Client: My target is D,D-heptose 1,7-bisphosphate phosphatase from Chloroflexota: MGAIFLDRDGVINENRTDHVKSWEEFVFLPGALTALRWLNLAGFRIFIVTNQAVIGRNIVSVQTVEEIHGRMLVQIARQGGQIHDIRYCPHASDANCDCRKPRPGMLRDLAQRWGVNLSRSYMIGDAWTDIAAGRAAGTHSILVRTGRGAQHATLPETQQHPPDYVANDLMGAVAWLLHQEQRTLVQPEDAQPLLVRQVGLAPSYSVGM

The starting design is a 66-residue minibinder: MLTLEEKIILLIEHIFIELGLPVEETEEKRKEIKKEVLEKASNYEEALKILKEIKKELKKEVEKRR

The two are predicted to dock like this:
Amino acid sequence: MGAIFLDRDGVINENRTDHVKSWEEFVFLPGALTALRWLNLAGFRIFIVTNQAVIGRNIVSVQTVEEIHGRMLVQIARQGGQIHDIRYCPHASDANCDCRKPRPGMLRDLAQRWGVNLSRSYMIGDAWTDIAAGRAAGTHSILVRTGRGAQHATLPETQQHPPDYVANDLMGAVAWLLHQEQRTLVQPEDAQPLLVRQVGLAPSYSVGM
Amino acid sequence: MLTLEEKIILLIEHIFIELGLPVEETEEKRKEIKKEVLEKASNYEEALKILKEIKKELKKEVEKRR
Repeated sequence: MGAIFLDRDGVINENRTDHVKSWEEFVFLPGALTALRWLNLAGFRIFIVTNQAVIGRNIVSVQTVEEIHGRMLVQIARQGGQIHDIRYCPHASDANCDCRKPRPGMLRDLAQRWGVNLSRSYMIGDAWTDIAAGRAAGTHSILVRTGRGAQHATLPETQQHPPDYVANDLMGAVAWLLHQEQRTLVQPEDAQPLLVRQVGLAPSYSVGM
Repeated sequence: MLTLEEKIILLIEHIFIELGLPVEETEEKRKEIKKEVLEKASNYEEALKILKEIKKELKKEVEKRR
């Protein structure tokens, strides 16, 4: 059974160039909580995979990151979402770890732990490193234009190995994904399967090239 | 648990995907359609009726450009 893997910064919450260092600096993006609820209502397991080099750089403690995540999870739950598990990479960017995106270690660890079929899964992120991590793990991928995504959509790394879809934000990504997976939460007026149109005809991404 | 507005958002998105209309280039149009439907409909059944007519109009526009 496939799952949804999400980056945190620039997807769920506003990306900060000076990093999210406290709960006060954690601000949900418009529509993010709604999108998480839609995924839960559709029966998806949702995982977060996030690079948190601030820990290895001694900018923010592990305790602080986990406190931020605890408060984030409370707000997600209050709005009807459900995060099944979180993985974060605490290493500085110059560490030779297996978990920091674009390496697939966090996705593979979650898949092994929870019995996730990665080939049926989606990685949603705002950076080329998210797309690369998903590709290396064998997932489908969606780039959102929030956070760094509009800029990253034009990078050579992205254009050589494009995501399956480019959405304006997480709500757009989830709505597209629900259609692709035939997990409609509403009855479209033409309720015919779109398999021919969605599988064979729609481009896998619409990067604003 | 979906609100009426959320149901309308999803219905509009699915209509545009089905018709092959690009999501990125149509965001403002989809917001206009959402506003129109919310102004005219007070429940899901009324929203579906309005969106069925809007879909027919959009389909004619797509076919005219082919």

How does it sit?

Consultant: It has no reliable placement on the target. All structures and effects we discuss are computed predictions, plausible but untested by experiment.

Client: Each round alters the template, the best binder so far. What about Ile17 to Asn in helix 1 and Tyr44 to Ile in helix 3, neither with dependable contacts?

Consultant: The pair is predicted to diminish binding. The placement stays uncertain, so contacts cannot explain why.

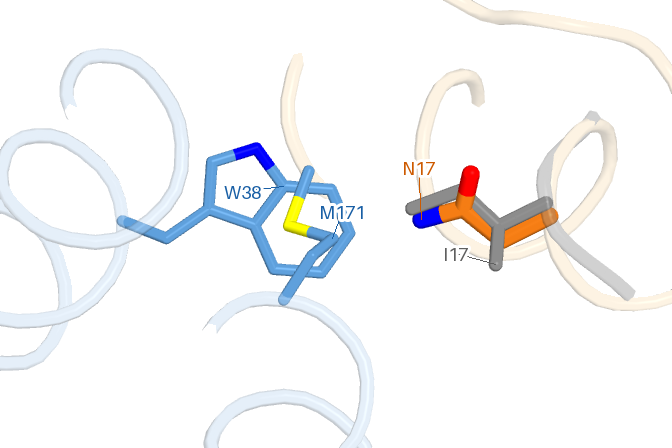
Ile17 to Asn near target Trp38 and Met171, with the old binder overlaid on the new pose, the old side chain gray, the new orange and target residues blue. Dashes in these pictures mark polar contacts in a single prediction; the text follows the consensus of the predictions, so the two can differ.

Client: And Leu48 to Lys in helix 3, also without a known partner?

Consultant: Predicted binding is essentially unchanged, and the binder remains unsettled. The template stays.

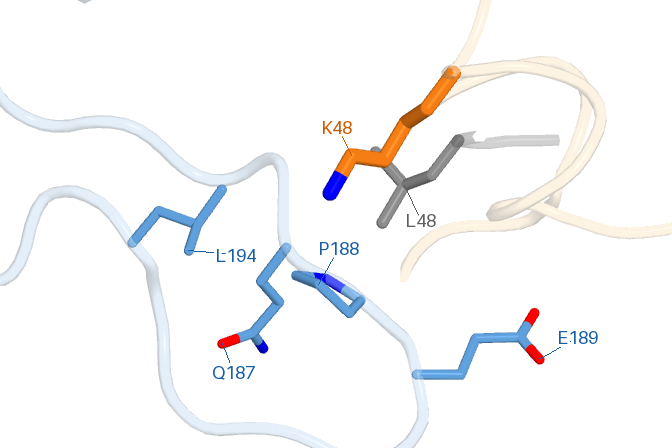
Leu48 to Lys near target Gln187, Pro188 and Glu189.

Client: What about Glu24 to Ala, in the equally unplaced helix 2?

Consultant: That is predicted to boost binding greatly, and makes the new template. The binder now has a defined pose, with Ala24 grazing target Asn168. So slight a contact suggests that removing glutamate's charge or bulk matters more than adding alanine.

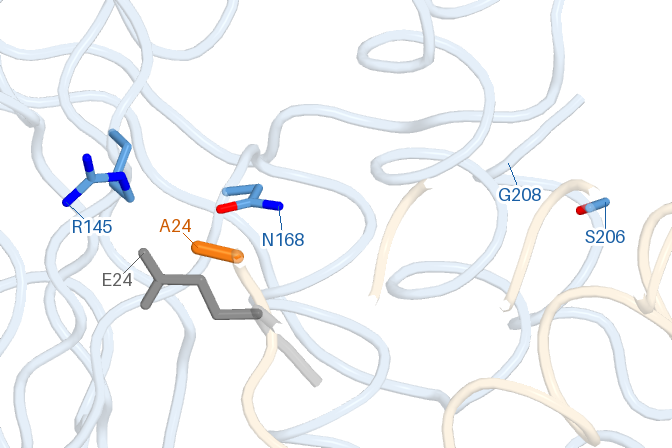
Glu24 to Ala near target Arg145 and Asn168.

Client: Next are Glu13 to Ile and Tyr44 to Trp. Glu13, in helix 1, rests on target Ala175; Tyr44 meets target Val186 and hydrogen-bonds to the Gln187 backbone.

Consultant: Together they are predicted to diminish binding. Ile13 keeps target Ala175 and Trp44 keeps Val186, but the bond to Gln187 disappears, and binder Leu10 leaves Val186. Those losses may outweigh gains elsewhere.

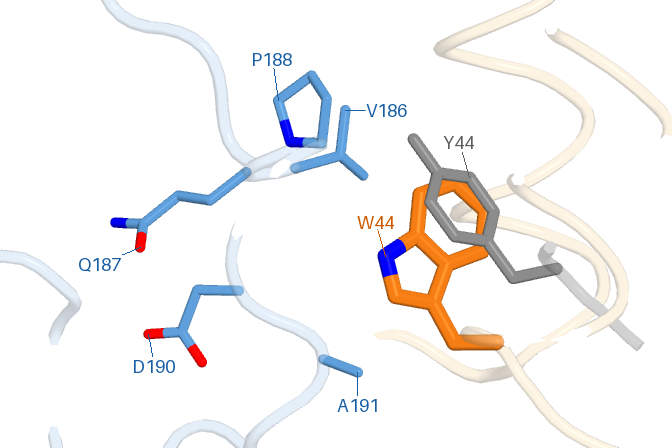
Tyr44 to Trp near target Val186 and Gln187.

Client: How about Lys7 to Gln and His14 to Phe, in helix 1? Lys7 touches target Val186; His14 touches target His179 and bonds to the Ala175 backbone.

Consultant: This round is predicted to boost binding strongly, and both substitutions carry forward. Gln7 retains its contact, Phe14 nestles among target Ala175, His179, Thr184 and Val186, and binder Glu18 gains a hydrogen bond to His179. The nonpolar ring probably fills this patch better, though neither substitution is tested alone.

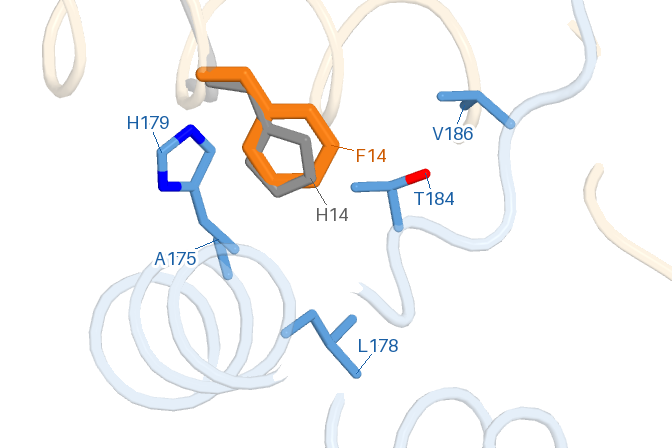
His14 to Phe among target Ala175, His179, Thr184 and Val186.

Client: What if Gln7, on target Val186, goes to Asn?

Consultant: It is predicted to diminish binding sharply. Asn7 keeps that contact and bonds to the target's Gln187 backbone, but binder Tyr44 loses its own bond there, and Phe14 loses target Thr184. The shorter amide may gain its bond at its neighbours' expense.

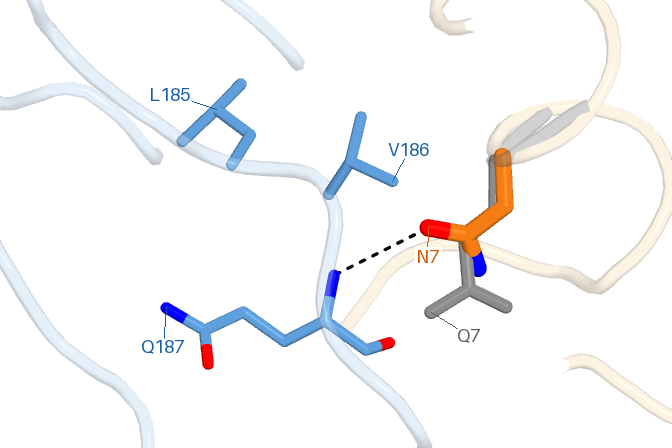
Gln7 to Asn near target Val186 and Gln187.

Client: Consider Val23 to Pro, in helix 2, with Leu48 to Lys. Val23 leans on target Asn168, and Leu48 skims target Pro188.

Consultant: These are predicted to boost binding, and both join the template. Pro23 lies against target Tyr165, the backbones of Pro23 and Ala24 bond to target Asn168, and Lys48 reaches target Glu189. Proline may steady the backbone while lysine complements an acidic neighbour. Lys48 makes no difference in the unplaced starting design, but its share here is unknown.

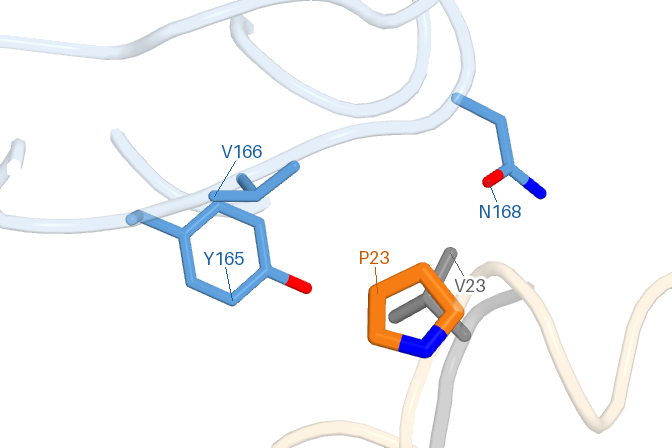
Val23 to Pro near target Tyr165 and Asn168.

Client: And Leu11 to Ile with Phe14 to Ser? Leu11 covers target Val186 and Pro188, beside Phe14's patch.

Consultant: The combination is predicted to diminish binding. Ile11 loses target Pro188, Ser14 scarcely reaches target His179, and binder Glu18 loses its hydrogen bond. Reduced nonpolar coverage is the likely cost.

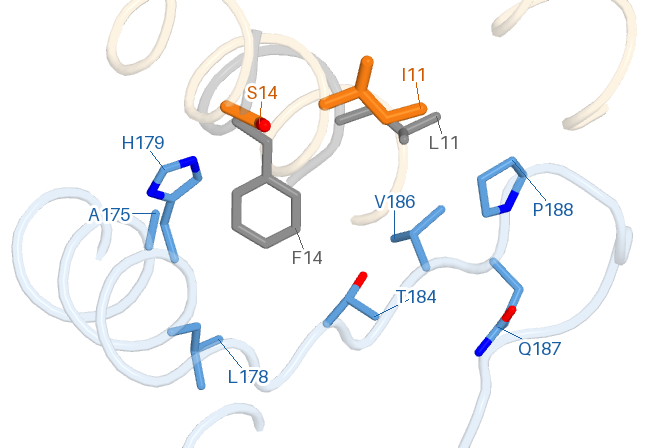
Phe14 to Ser and Leu11 to Ile near target His179, Val186 and Pro188.

Client: What about Leu11 to Pro alone, from those same contacts?

Consultant: Expect it to diminish binding severely. Pro11 has no lasting target contact, and binder Glu6 loses its hold on target Thr34 and its bond to Trp38. Proline lacks a backbone hydrogen-bond donor and probably distorts helix 1.

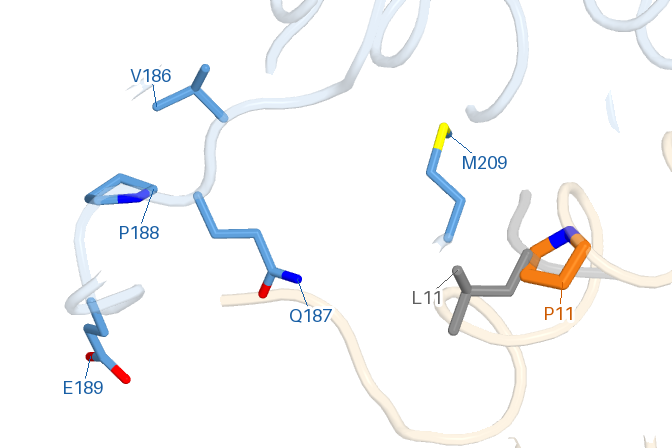
Leu11 to Pro near target Val186 and Pro188.

Client: Then Leu10 to Ile with Phe14 to Tyr? Leu10 spans target Trp38, Ala175, Leu185 and Val186, overlapping Phe14's patch.

Consultant: They are predicted to diminish binding. The pose shifts, leaving Ile10 with only target Trp38 and Tyr14 with only target His179. The altered branching, the added hydroxyl or both may spoil a close fit.

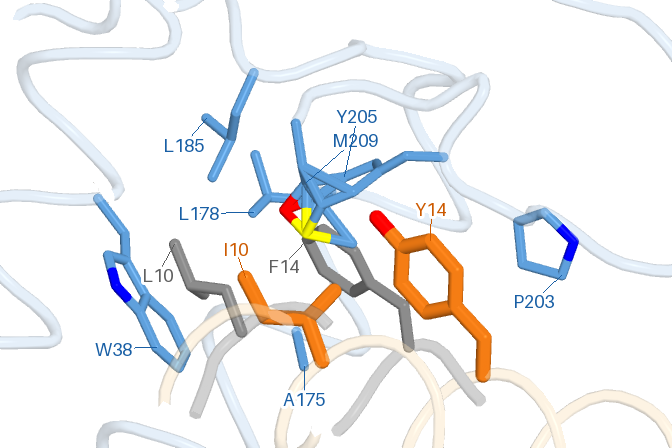
Phe14 to Tyr and Leu10 to Ile near target Trp38, Ala175 and Leu185.

Client: In helix 3, what about Tyr44 to Val and Lys55 to Arg? Tyr44 holds target Val186 and Gln187; Lys55 forms a salt bridge with target Glu189.

Consultant: Predicted binding holds about level, so the template stands. Val44 just brushes target Val186, and the salt bridge goes, as does binder Glu6's bond to target Trp38. A new bond from binder Lys48 to the target's Gln187 backbone may compensate.

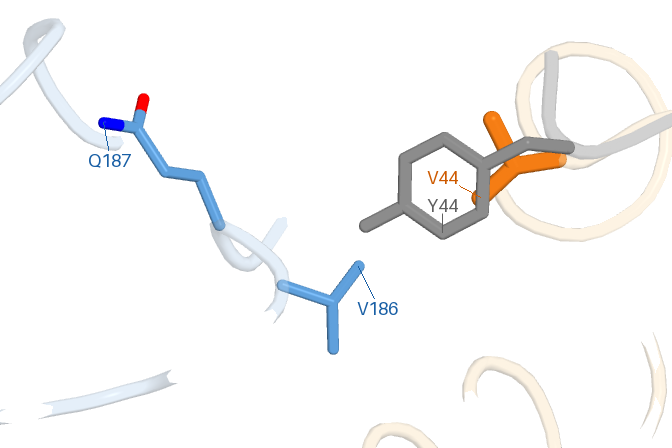
Tyr44 to Val near target Val186 and Gln187.

Client: Suppose Phe14 goes to Asp in its patch, and Ile17, on target Trp176 and His179, goes to Val.

Consultant: That is predicted to diminish binding greatly. Val17 keeps both partners, but the pose shifts and Asp14 hardly meets target Ala175 and His179. A small charged group probably suits this largely nonpolar patch poorly, although Val17 could contribute.

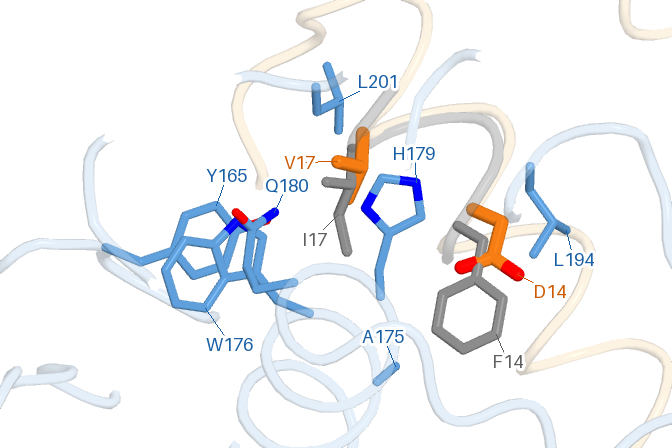
Ile17 to Val and Phe14 to Asp near target Ala175, Trp176 and His179.

Client: How about Glu13 to Asp and Glu27 to Arg? Glu13 sits on target Ala175, while Glu27, in helix 2, grazes target Asn168.

Consultant: Binding is predicted to diminish steeply. The binder adopts a different pose, with Asp13 faintly touching target Gln82 and Arg27 lacking a steady partner. The contacts don't reveal which substitution drives the move.

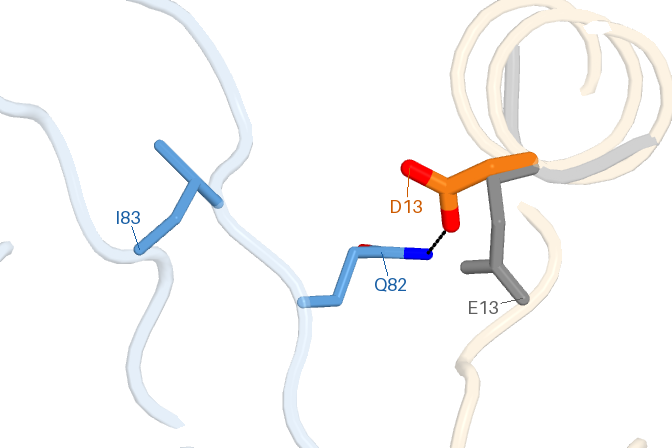
Glu13 to Asp near target Gln82 and Ile83, with the old binder overlaid on the new pose.

Client: And Leu10 to His with Arg30 to Trp? Leu10 bridges target Trp38 and Val186; Arg30, in helix 2, brushes target Asn168.

Consultant: This pair is predicted to diminish binding. His10 keeps leucine's partners, but Trp30 has no steady one, binder Phe14 leaves target Ala175, and binder Glu18 leaves target His179. A polar ring may fit leucine's greasy site less well.

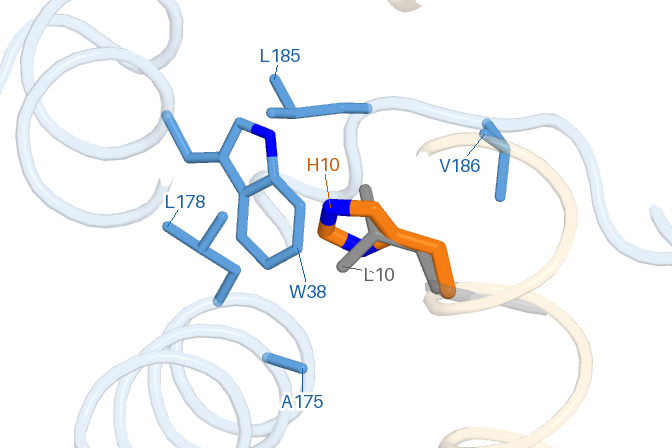
Leu10 to His among target Trp38, Ala175, Leu185 and Val186.

Client: What does Leu10 to Phe do alone in that site?

Consultant: It is predicted to diminish binding heavily. Phe10 keeps every partner and adds target Leu178, yet target Trp38 loses its bond to binder Glu6 and its contact with binder Ile9. Alongside isoleucine and histidine, this suggests that leucine's shape matters.

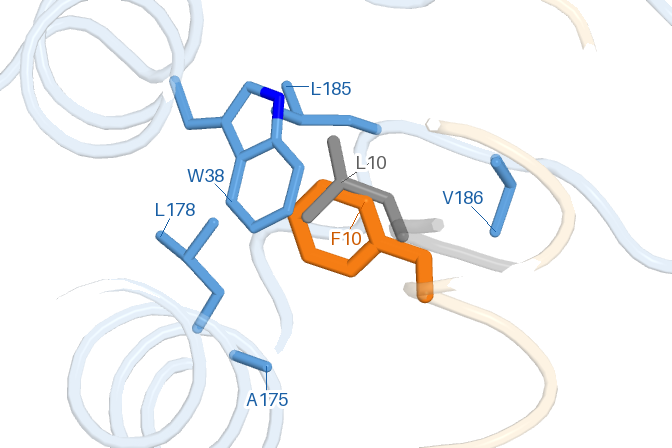
Leu10 to Phe among target Trp38, Leu178 and Val186.

Client: What about Pro23 to Asn and Tyr44 to His? Pro23 engages target Tyr165 and Asn168; Tyr44 engages target Val186 and Gln187.

Consultant: Together they are predicted to diminish binding sharply. Asn23 trades target Tyr165 for Ala167 and bonds to the Asn168 backbone, binder Ala24 loses its bond, and His44 only skims target Val186. Since the round with Val44 is neutral, losing proline is the likelier cause, though unproven.

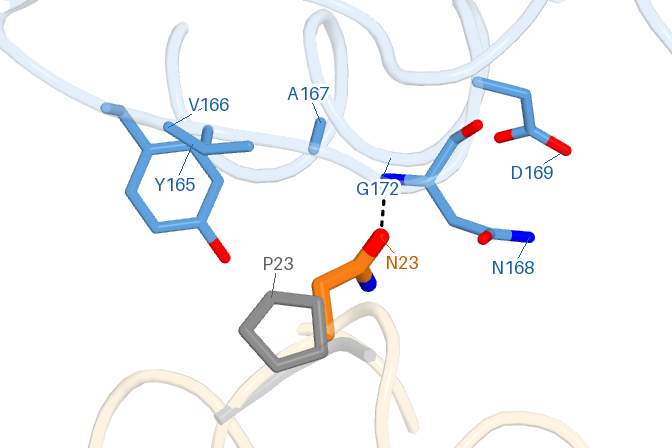
Pro23 to Asn near target Tyr165, Ala167 and Asn168.

Client: Which design comes out best?

Consultant: The one carrying Lys7 to Gln, His14 to Phe, Val23 to Pro, Glu24 to Ala and Leu48 to Lys. It has a confidently modelled interface and is predicted to bind far better than the start: MLTLEEQIILLIEFIFIELGLPPAETEEKRKEIKKEVLEKASNYEEAKKILKEIKKELKKEVEKRR

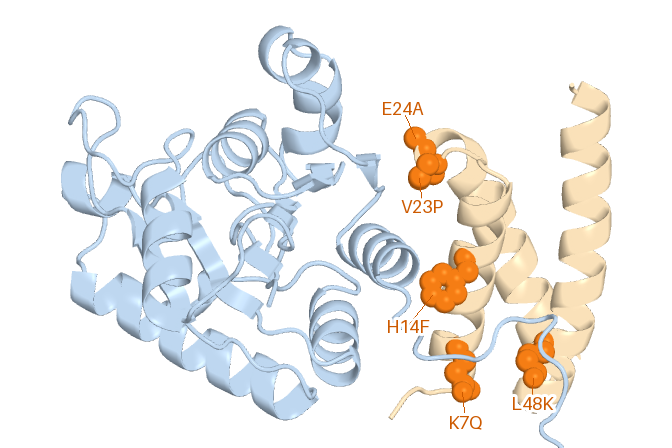
The final complex, with the target pale blue, the binder pale orange and side chains that differ from the start as orange spheres.

Client: So what does this target want?

Consultant: The predictions favor a nonpolar face on binder helix 1, with Leu10, Leu11 and Phe14 covering target Trp38, Ala175, His179, Val186 and Pro188. Beside that face, they favor binder Gln7 over Asn, and retaining Glu13 and Glu18. In helix 2, rigid Pro23 and small Ala24 suit backbone bonding to target Asn168. Helix 3 offers lysines to target Glu189, though binder Tyr44 and Lys55 appear partly replaceable.

They argue against proline at binder position 11, glutamate at 24, rings or altered branching at 10, and small or more polar residues at 14. An added contact is no assurance of better predicted binding when neighbouring contacts are lost.